Scientist: The target is exodeoxyribonuclease 7 small subunit from Planctomycetota: MAKKTRKQAEDDSSEPLRFEEAASELESIIDRLEEGDIPLEESLEAYGRGRALLTRCRSILDAAATEIAEVELDADASDAGEDA

The starting minibinder is: SMRESERRQEKLVRKIQAKELPENSEEAARIIEENRKEAGLTIDEYIALAKEEIAENEEIAASGGPAAELRALLFIAGNEMEIAVLEILKARQ

Predicted complex (target, then binder):
Amino acid sequence: MAKKTRKQAEDDSSEPLRFEEAASELESIIDRLEEGDIPLEESLEAYGRGRALLTRCRSILDAAATEIAEVELDADASDAGEDA
Amino acid sequence: SMRESERRQEKLVRKIQAKELPENSEEAARIIEENRKEAGLTIDEYIALAKEEIAENEEIAASGGPAAELRALLFIAGNEMEIAVLEILKARQ
């Protein structure tokens, strides 16, 4: 019978995607658009999804760069004070 | 030459994207530095190259179809992260 799975509470509501997931799906979308075998309406939907995934990827990359900068500023990167 | 540079960048972006970047920021920095050293470029030269790639891909994104645009924008994002990491490393050394 019917399988109404639109009540997923965690897929594309507000849950942040991990970089691997977003990048992999974006790559799949790019491949579909390059093939050119999909109808125009599907192409527009895929493109919109691709833009959203790209925004997520950029946000994640920016956060990673910020964390690297924060580690440089943190003088106690090694938790046990001075080393030998 | 320019096509070879473009293929290298595409490989780098795909490799970074396939890795667990948010969990391995230190390793991402090491990979970027290792790639720079293999290219035989100074940090400033590598940053300049990445900025040129961004400008070229902005033109591709503006004039390409949907797939070319998405690919170009992804390339730009990877280059922007690479620049940010290299500037941190440069400030350290």

All structures and binding changes here are computed rather than measured.

Is binding gained or reduced with the binder mutations Glu69→Ile + Glu80→Trp?

Colleague: Reduced, by prediction. Originally, binder Glu69 hydrogen-bonds to target Tyr47 and pairs with Arg51, while binder Glu80 pairs with target Arg58. The variant cannot be placed reliably, perhaps because both salt bridges are lost.

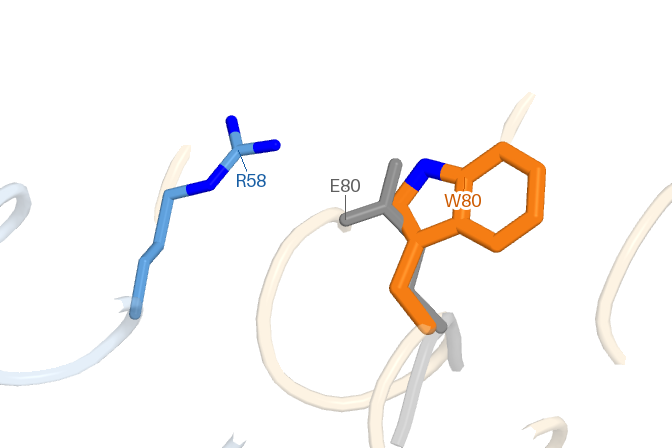
Glu80→Trp overlaid on the earlier pose near target Arg58, with the old side chain gray, the new orange and the target blue. In every panel, a dashed line is a polar contact in that particular model; the text follows the consensus of the predictions, so the two can differ.

Scientist: Tell me whether Glu23→Gln affects binding.

Colleague: It doesn't appear to in the model. This binder loop residue goes from having no steady partner to touching target Arg18, without evident benefit. The start remains the running best.

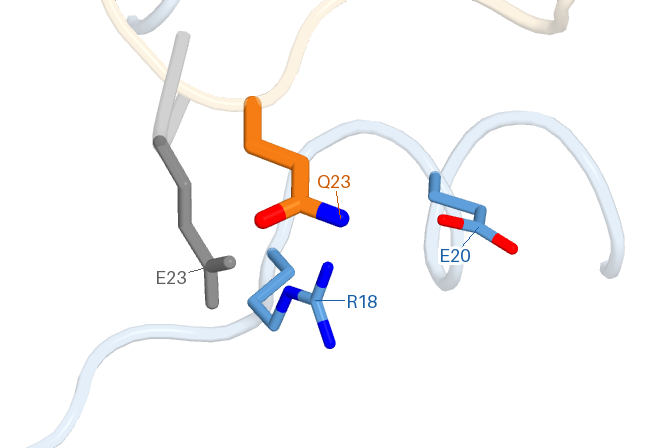
Glu23→Gln near target Arg18 and Glu20, with the old binder overlaid on the new pose.

Scientist: Does Pro22→Ile + Leu70→Thr tighten or loosen the modelled complex?

Colleague: It loosens it, leaving the pose uncertain. Binder Pro22 originally rests on target Phe19, and binder Leu70 sits among target Ile30, Tyr47, Gly50 and Arg51. Small, polar threonine probably fills that pocket poorly, though either mutation could be responsible.

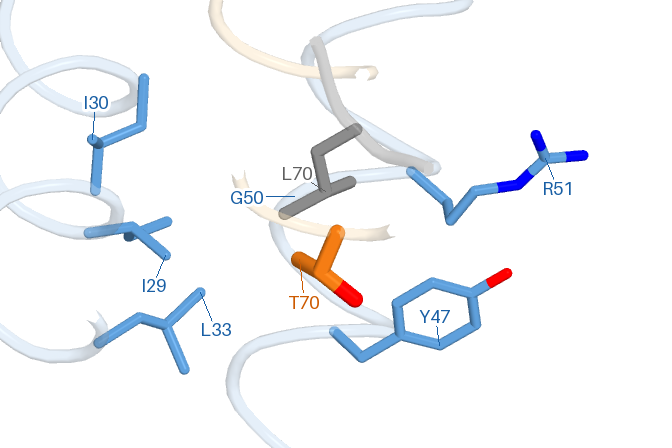
Leu70→Thr among target Ile30, Tyr47, Gly50 and Arg51.

Scientist: Choose one label for Leu70→Glu + Ala91→Ile: beneficial, detrimental, or neutral.

Colleague: Detrimental, with no dependable arrangement predicted. Binder Ala91 has no steady contact to lose, so I suspect the cost of putting a charge in Leu70's largely nonpolar pocket.

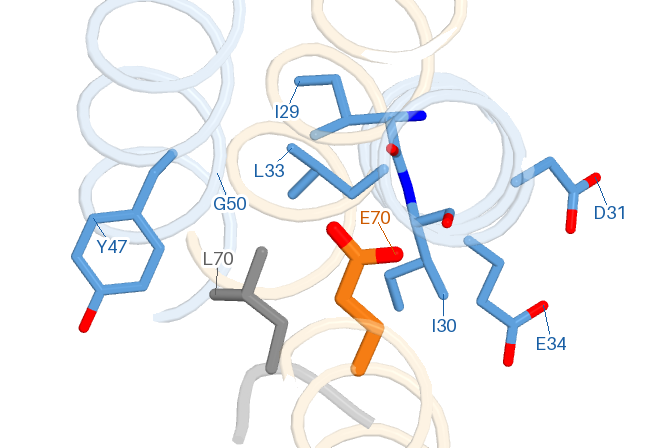
Leu70→Glu overlaid on the earlier pose near target Ile30, Leu33 and Tyr47.

Scientist: Could Arg71→Val cost the binder some grip?

Colleague: Yes, the predicted grip loosens and the placement becomes doubtful. Binder Arg71 lies against target Ile30 and forms a salt bridge with Glu34. Valine has neither that reach nor that charge.

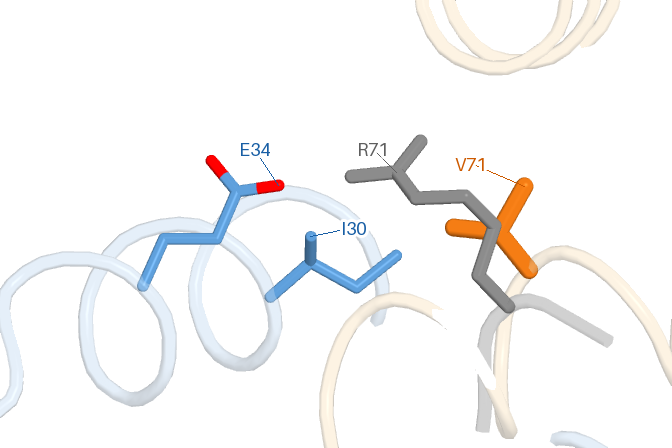
Arg71→Val beside target Ile30 and Glu34.

Scientist: Is binding gained or reduced with Ile16→Leu + Leu74→Phe?

Colleague: Gained, by a large predicted margin, making this the running best. On binder helix 4, Leu74 touches target Leu26 and Leu54; phenylalanine keeps both and adds Phe19, Ala23 and Cys57. Binder Ser25 also gains target Ala64, while position 16 only grazes target Phe19 either way. The ring filling a hydrophobic hollow is the likely cause, though it isn't tested alone.

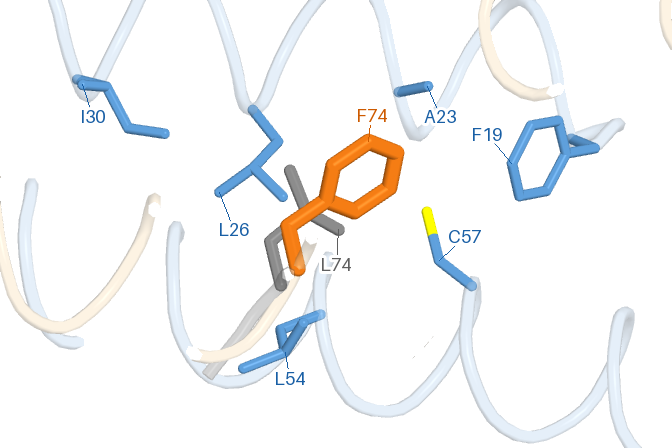
Leu74→Phe among target Phe19, Ala23, Leu26, Leu54 and Cys57.

Scientist: Tell me whether Ala29→Trp + Arg71→His affects binding.

Colleague: It seems to: predicted binding weakens sharply, and no clear pose emerges. In the running best, binder Ala29 touches target Ile68, and binder Arg71 pairs with target Asp31 and Glu34. Shorter, mostly neutral histidine would struggle to keep those bridges, and tryptophan's bulk may add trouble.

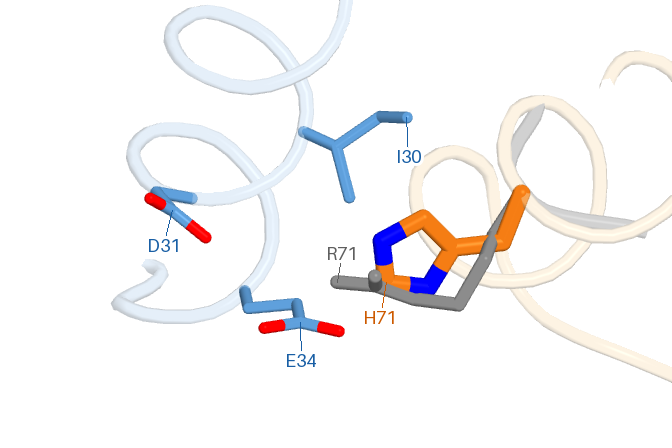
Arg71→His beside target Ile30, Asp31 and Glu34.

Scientist: Does Ala29→Trp + Met81→Ala tighten or loosen the modelled complex?

Colleague: It loosens it. The positions still touch target Ile68 and Leu61, respectively, but the binder shifts and its Ser25 loses target Ala64. Adding bulk at one site while removing it at another may spoil the fit.

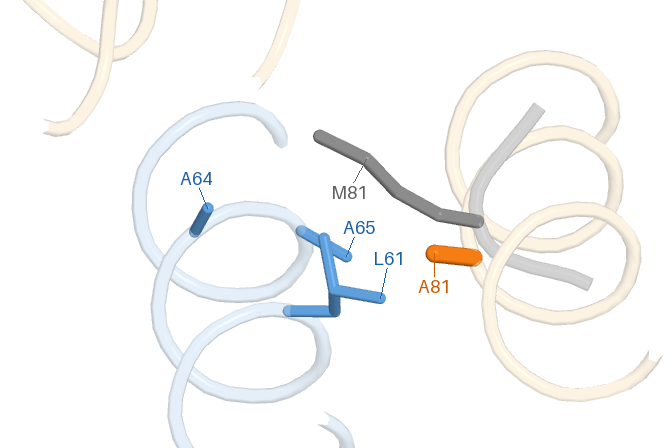
Met81→Ala near target Leu61, Ala64 and Ala65.

Scientist: Is Lys19→Glu beneficial, detrimental, or neutral?

Colleague: Neutral in the predictions, so it isn't kept. Either side chain only brushes target Glu20, which may explain why charge reversal is tolerated. Binder Arg92 loses its hydrogen bond and salt bridge to target Glu72 without apparent cost.

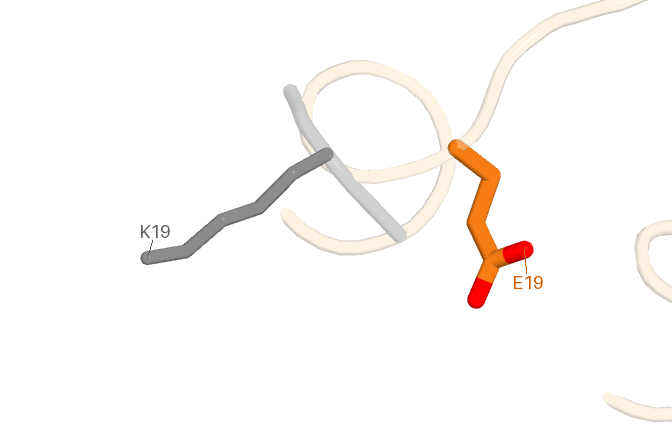
Lys19→Glu, with the old binder overlaid on the new pose and no target residue close enough to draw.

Scientist: Could Pro66→Glu + Ile88→Tyr cost some grip?

Colleague: Yes, the computed grip loosens. Both positions keep their packing and add hydrogen bonds, Glu66 to target Ser43 and Tyr88 to the backbone of target Ala69. However, binder Ala29 loses target Ile68, and binder Arg92 loses its bond to target Glu72's backbone. New hydrogen bonds don't guarantee a better fit.

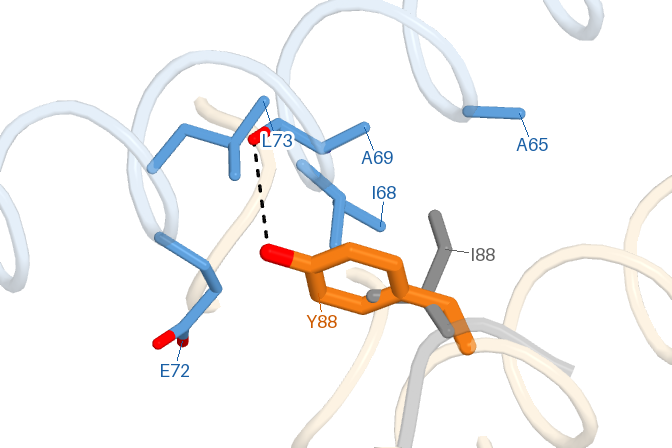
Ile88→Tyr near target Ile68, Ala69 and Glu72.

Scientist: Is binding gained or reduced with Glu69→Asp + Arg92→Val?

Colleague: Reduced, the model says. The shorter Asp69 keeps its hydrogen bond to target Tyr47 but loses the bridge to Arg51. Val92 still touches target Glu72, without the hydrogen bond or salt bridge. Those losses seem to outweigh packing gained elsewhere.

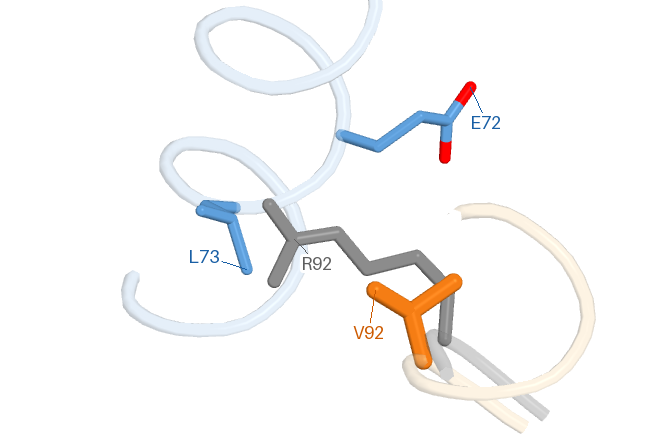
Arg92→Val near target Glu72 and Leu73, with the old binder overlaid on the new pose.

Scientist: Tell me whether Leu16→Lys affects binding.

Colleague: It isn't predicted to. Leu16, on binder helix 1, only skims target Phe19, and lysine makes no steady contact, so little seems at stake. Leucine stays.

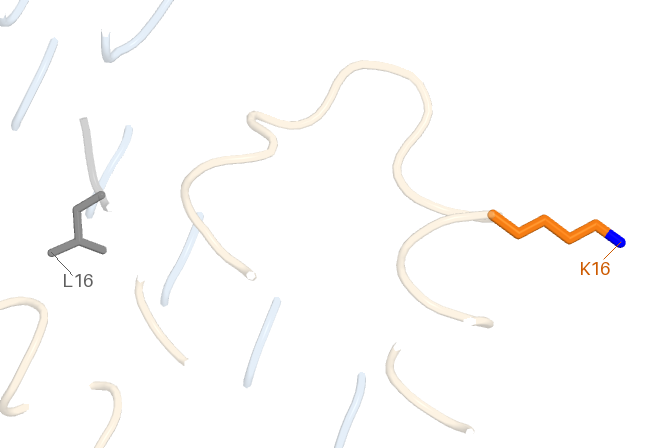
Leu16→Lys, with the old binder overlaid on the new pose and no target residue within drawing range.

Scientist: Does Leu70→Ile tighten or loosen the modelled complex?

Colleague: It loosens it greatly. Isoleucine keeps target Leu26, Ile30, Tyr47 and Gly50 but trades Arg51 for Leu54, and the binder shifts. This pocket apparently reads shape as well as hydrophobicity, and branching next to the backbone may suit it poorly.

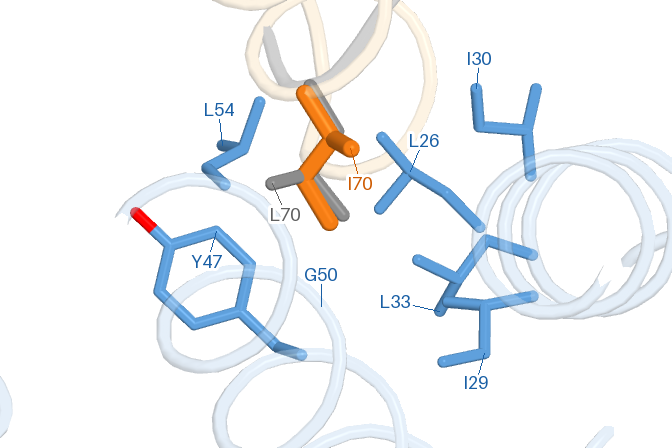
Leu70→Ile among target Leu26, Ile30, Tyr47, Gly50 and Leu54.

Scientist: Choose a label for Val13→Leu + Leu73→Gly: beneficial, detrimental, or neutral.

Colleague: Beneficial by prediction, and it becomes the running best. Binder position 13, previously without a steady contact, now grazes target Phe19 and Leu61. Position 73 goes from packing against target Leu54 to just brushing it and Arg58. These contacts don't readily explain the gain.

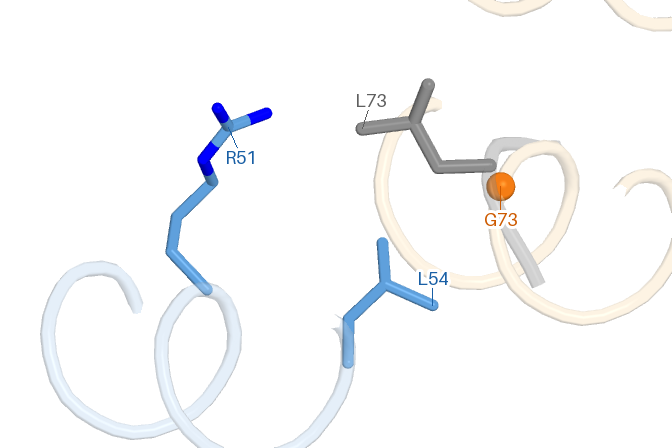
Leu73→Gly near target Arg51 and Leu54.

Scientist: Could Glu20→Gly cost the binder some grip?

Colleague: No, the predicted grip tightens, and the mutation is carried forward. The binder's loop Glu20 sits against the target's own Glu20. Glycine gives up that contact and probably relieves the repulsion between negative charges. Some packing elsewhere also rearranges.

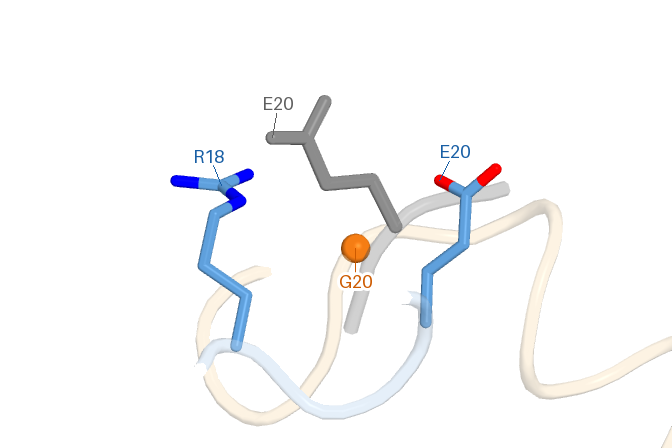
Binder Glu20→Gly near target Arg18 and Glu20.

Scientist: Is binding gained or reduced with Leu16→Phe + Gly78→Pro?

Colleague: Reduced, as modelled. Binder Leu16 now packs against target Phe19, whereas Phe16 merely grazes target Leu61. Pro78 meets Leu61 more fully than glycine does, but may distort helix 4. Binder Gln17 and Phe74 both lose target Phe19, although binder Leu13 and Pro22 pick it up.

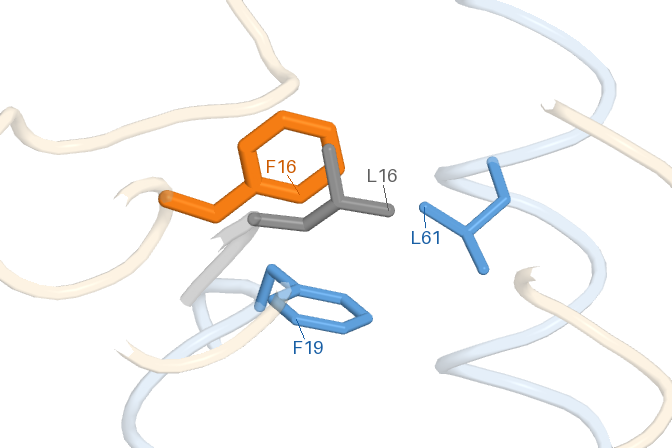
Leu16→Phe near target Phe19 and Leu61.

Scientist: Tell me whether Gln17→Leu + Gly73→Asn affects binding.

Colleague: It seems to: computed binding weakens. Leu17 keeps glutamine's packing against target Phe19, Glu20 and Ala23 but loses its hydrogen bond to Glu27. Asn73 puts a polar group against nonpolar target Leu54. Either could hurt.

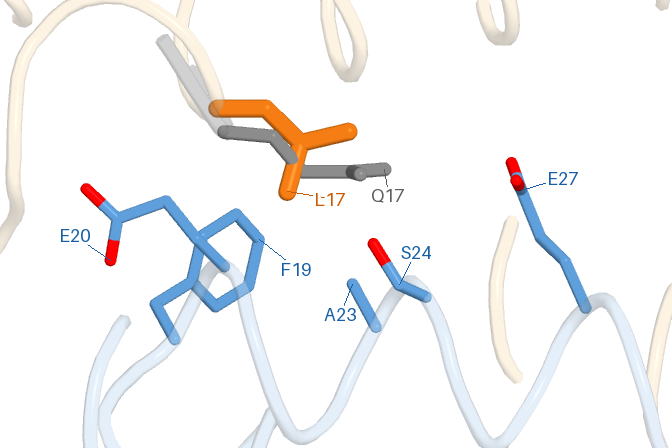
Gln17→Leu near target Phe19, Glu20, Ala23 and Glu27.

Scientist: Which design is best overall?

Colleague: The one carrying Val13→Leu + Ile16→Leu + Glu20→Gly + Leu73→Gly + Leu74→Phe, predicted to bind far better than the start, with a confidently modelled interface: SMRESERRQEKLLRKLQAKGLPENSEEAARIIEENRKEAGLTIDEYIALAKEEIAENEEIAASGGPAAELRAGFFIAGNEMEIAVLEILKARQ

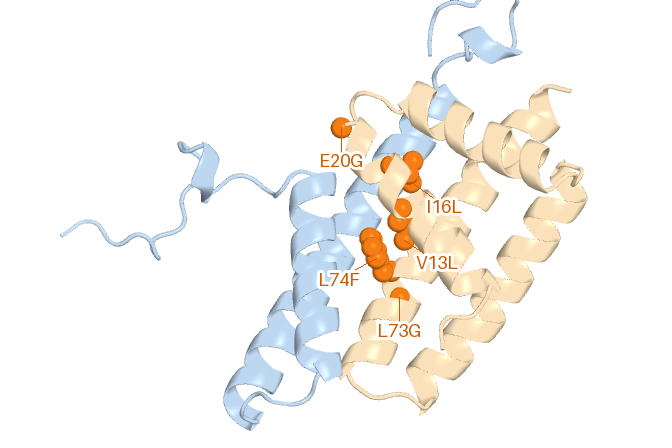
The final complex, with the target pale blue, the binder pale orange and side chains differing from the start as orange spheres.

Scientist: What does this target want from a binder?

Colleague: The predictions favor a hydrophobic center on binder helix 4: leucine at 70 against target Ile30 and Tyr47, and phenylalanine at 74 between target Phe19, Leu26 and Leu54. Binder Met81 and Ile88 extend that packing to target Leu61 and Ile68. Around it, they favor long polar side chains: Arg71 for target Glu34, Glu69 for target Tyr47, and Gln17 for target Glu27. Glycine does well at 73, at least alongside Leu13.

They disfavor an acid beside target Glu20, isoleucine at 70 and valine at 71. Less certainly, since these come in pairs of mutations, they also disfavor polar residues at 70, tryptophan at 29 and proline at 78.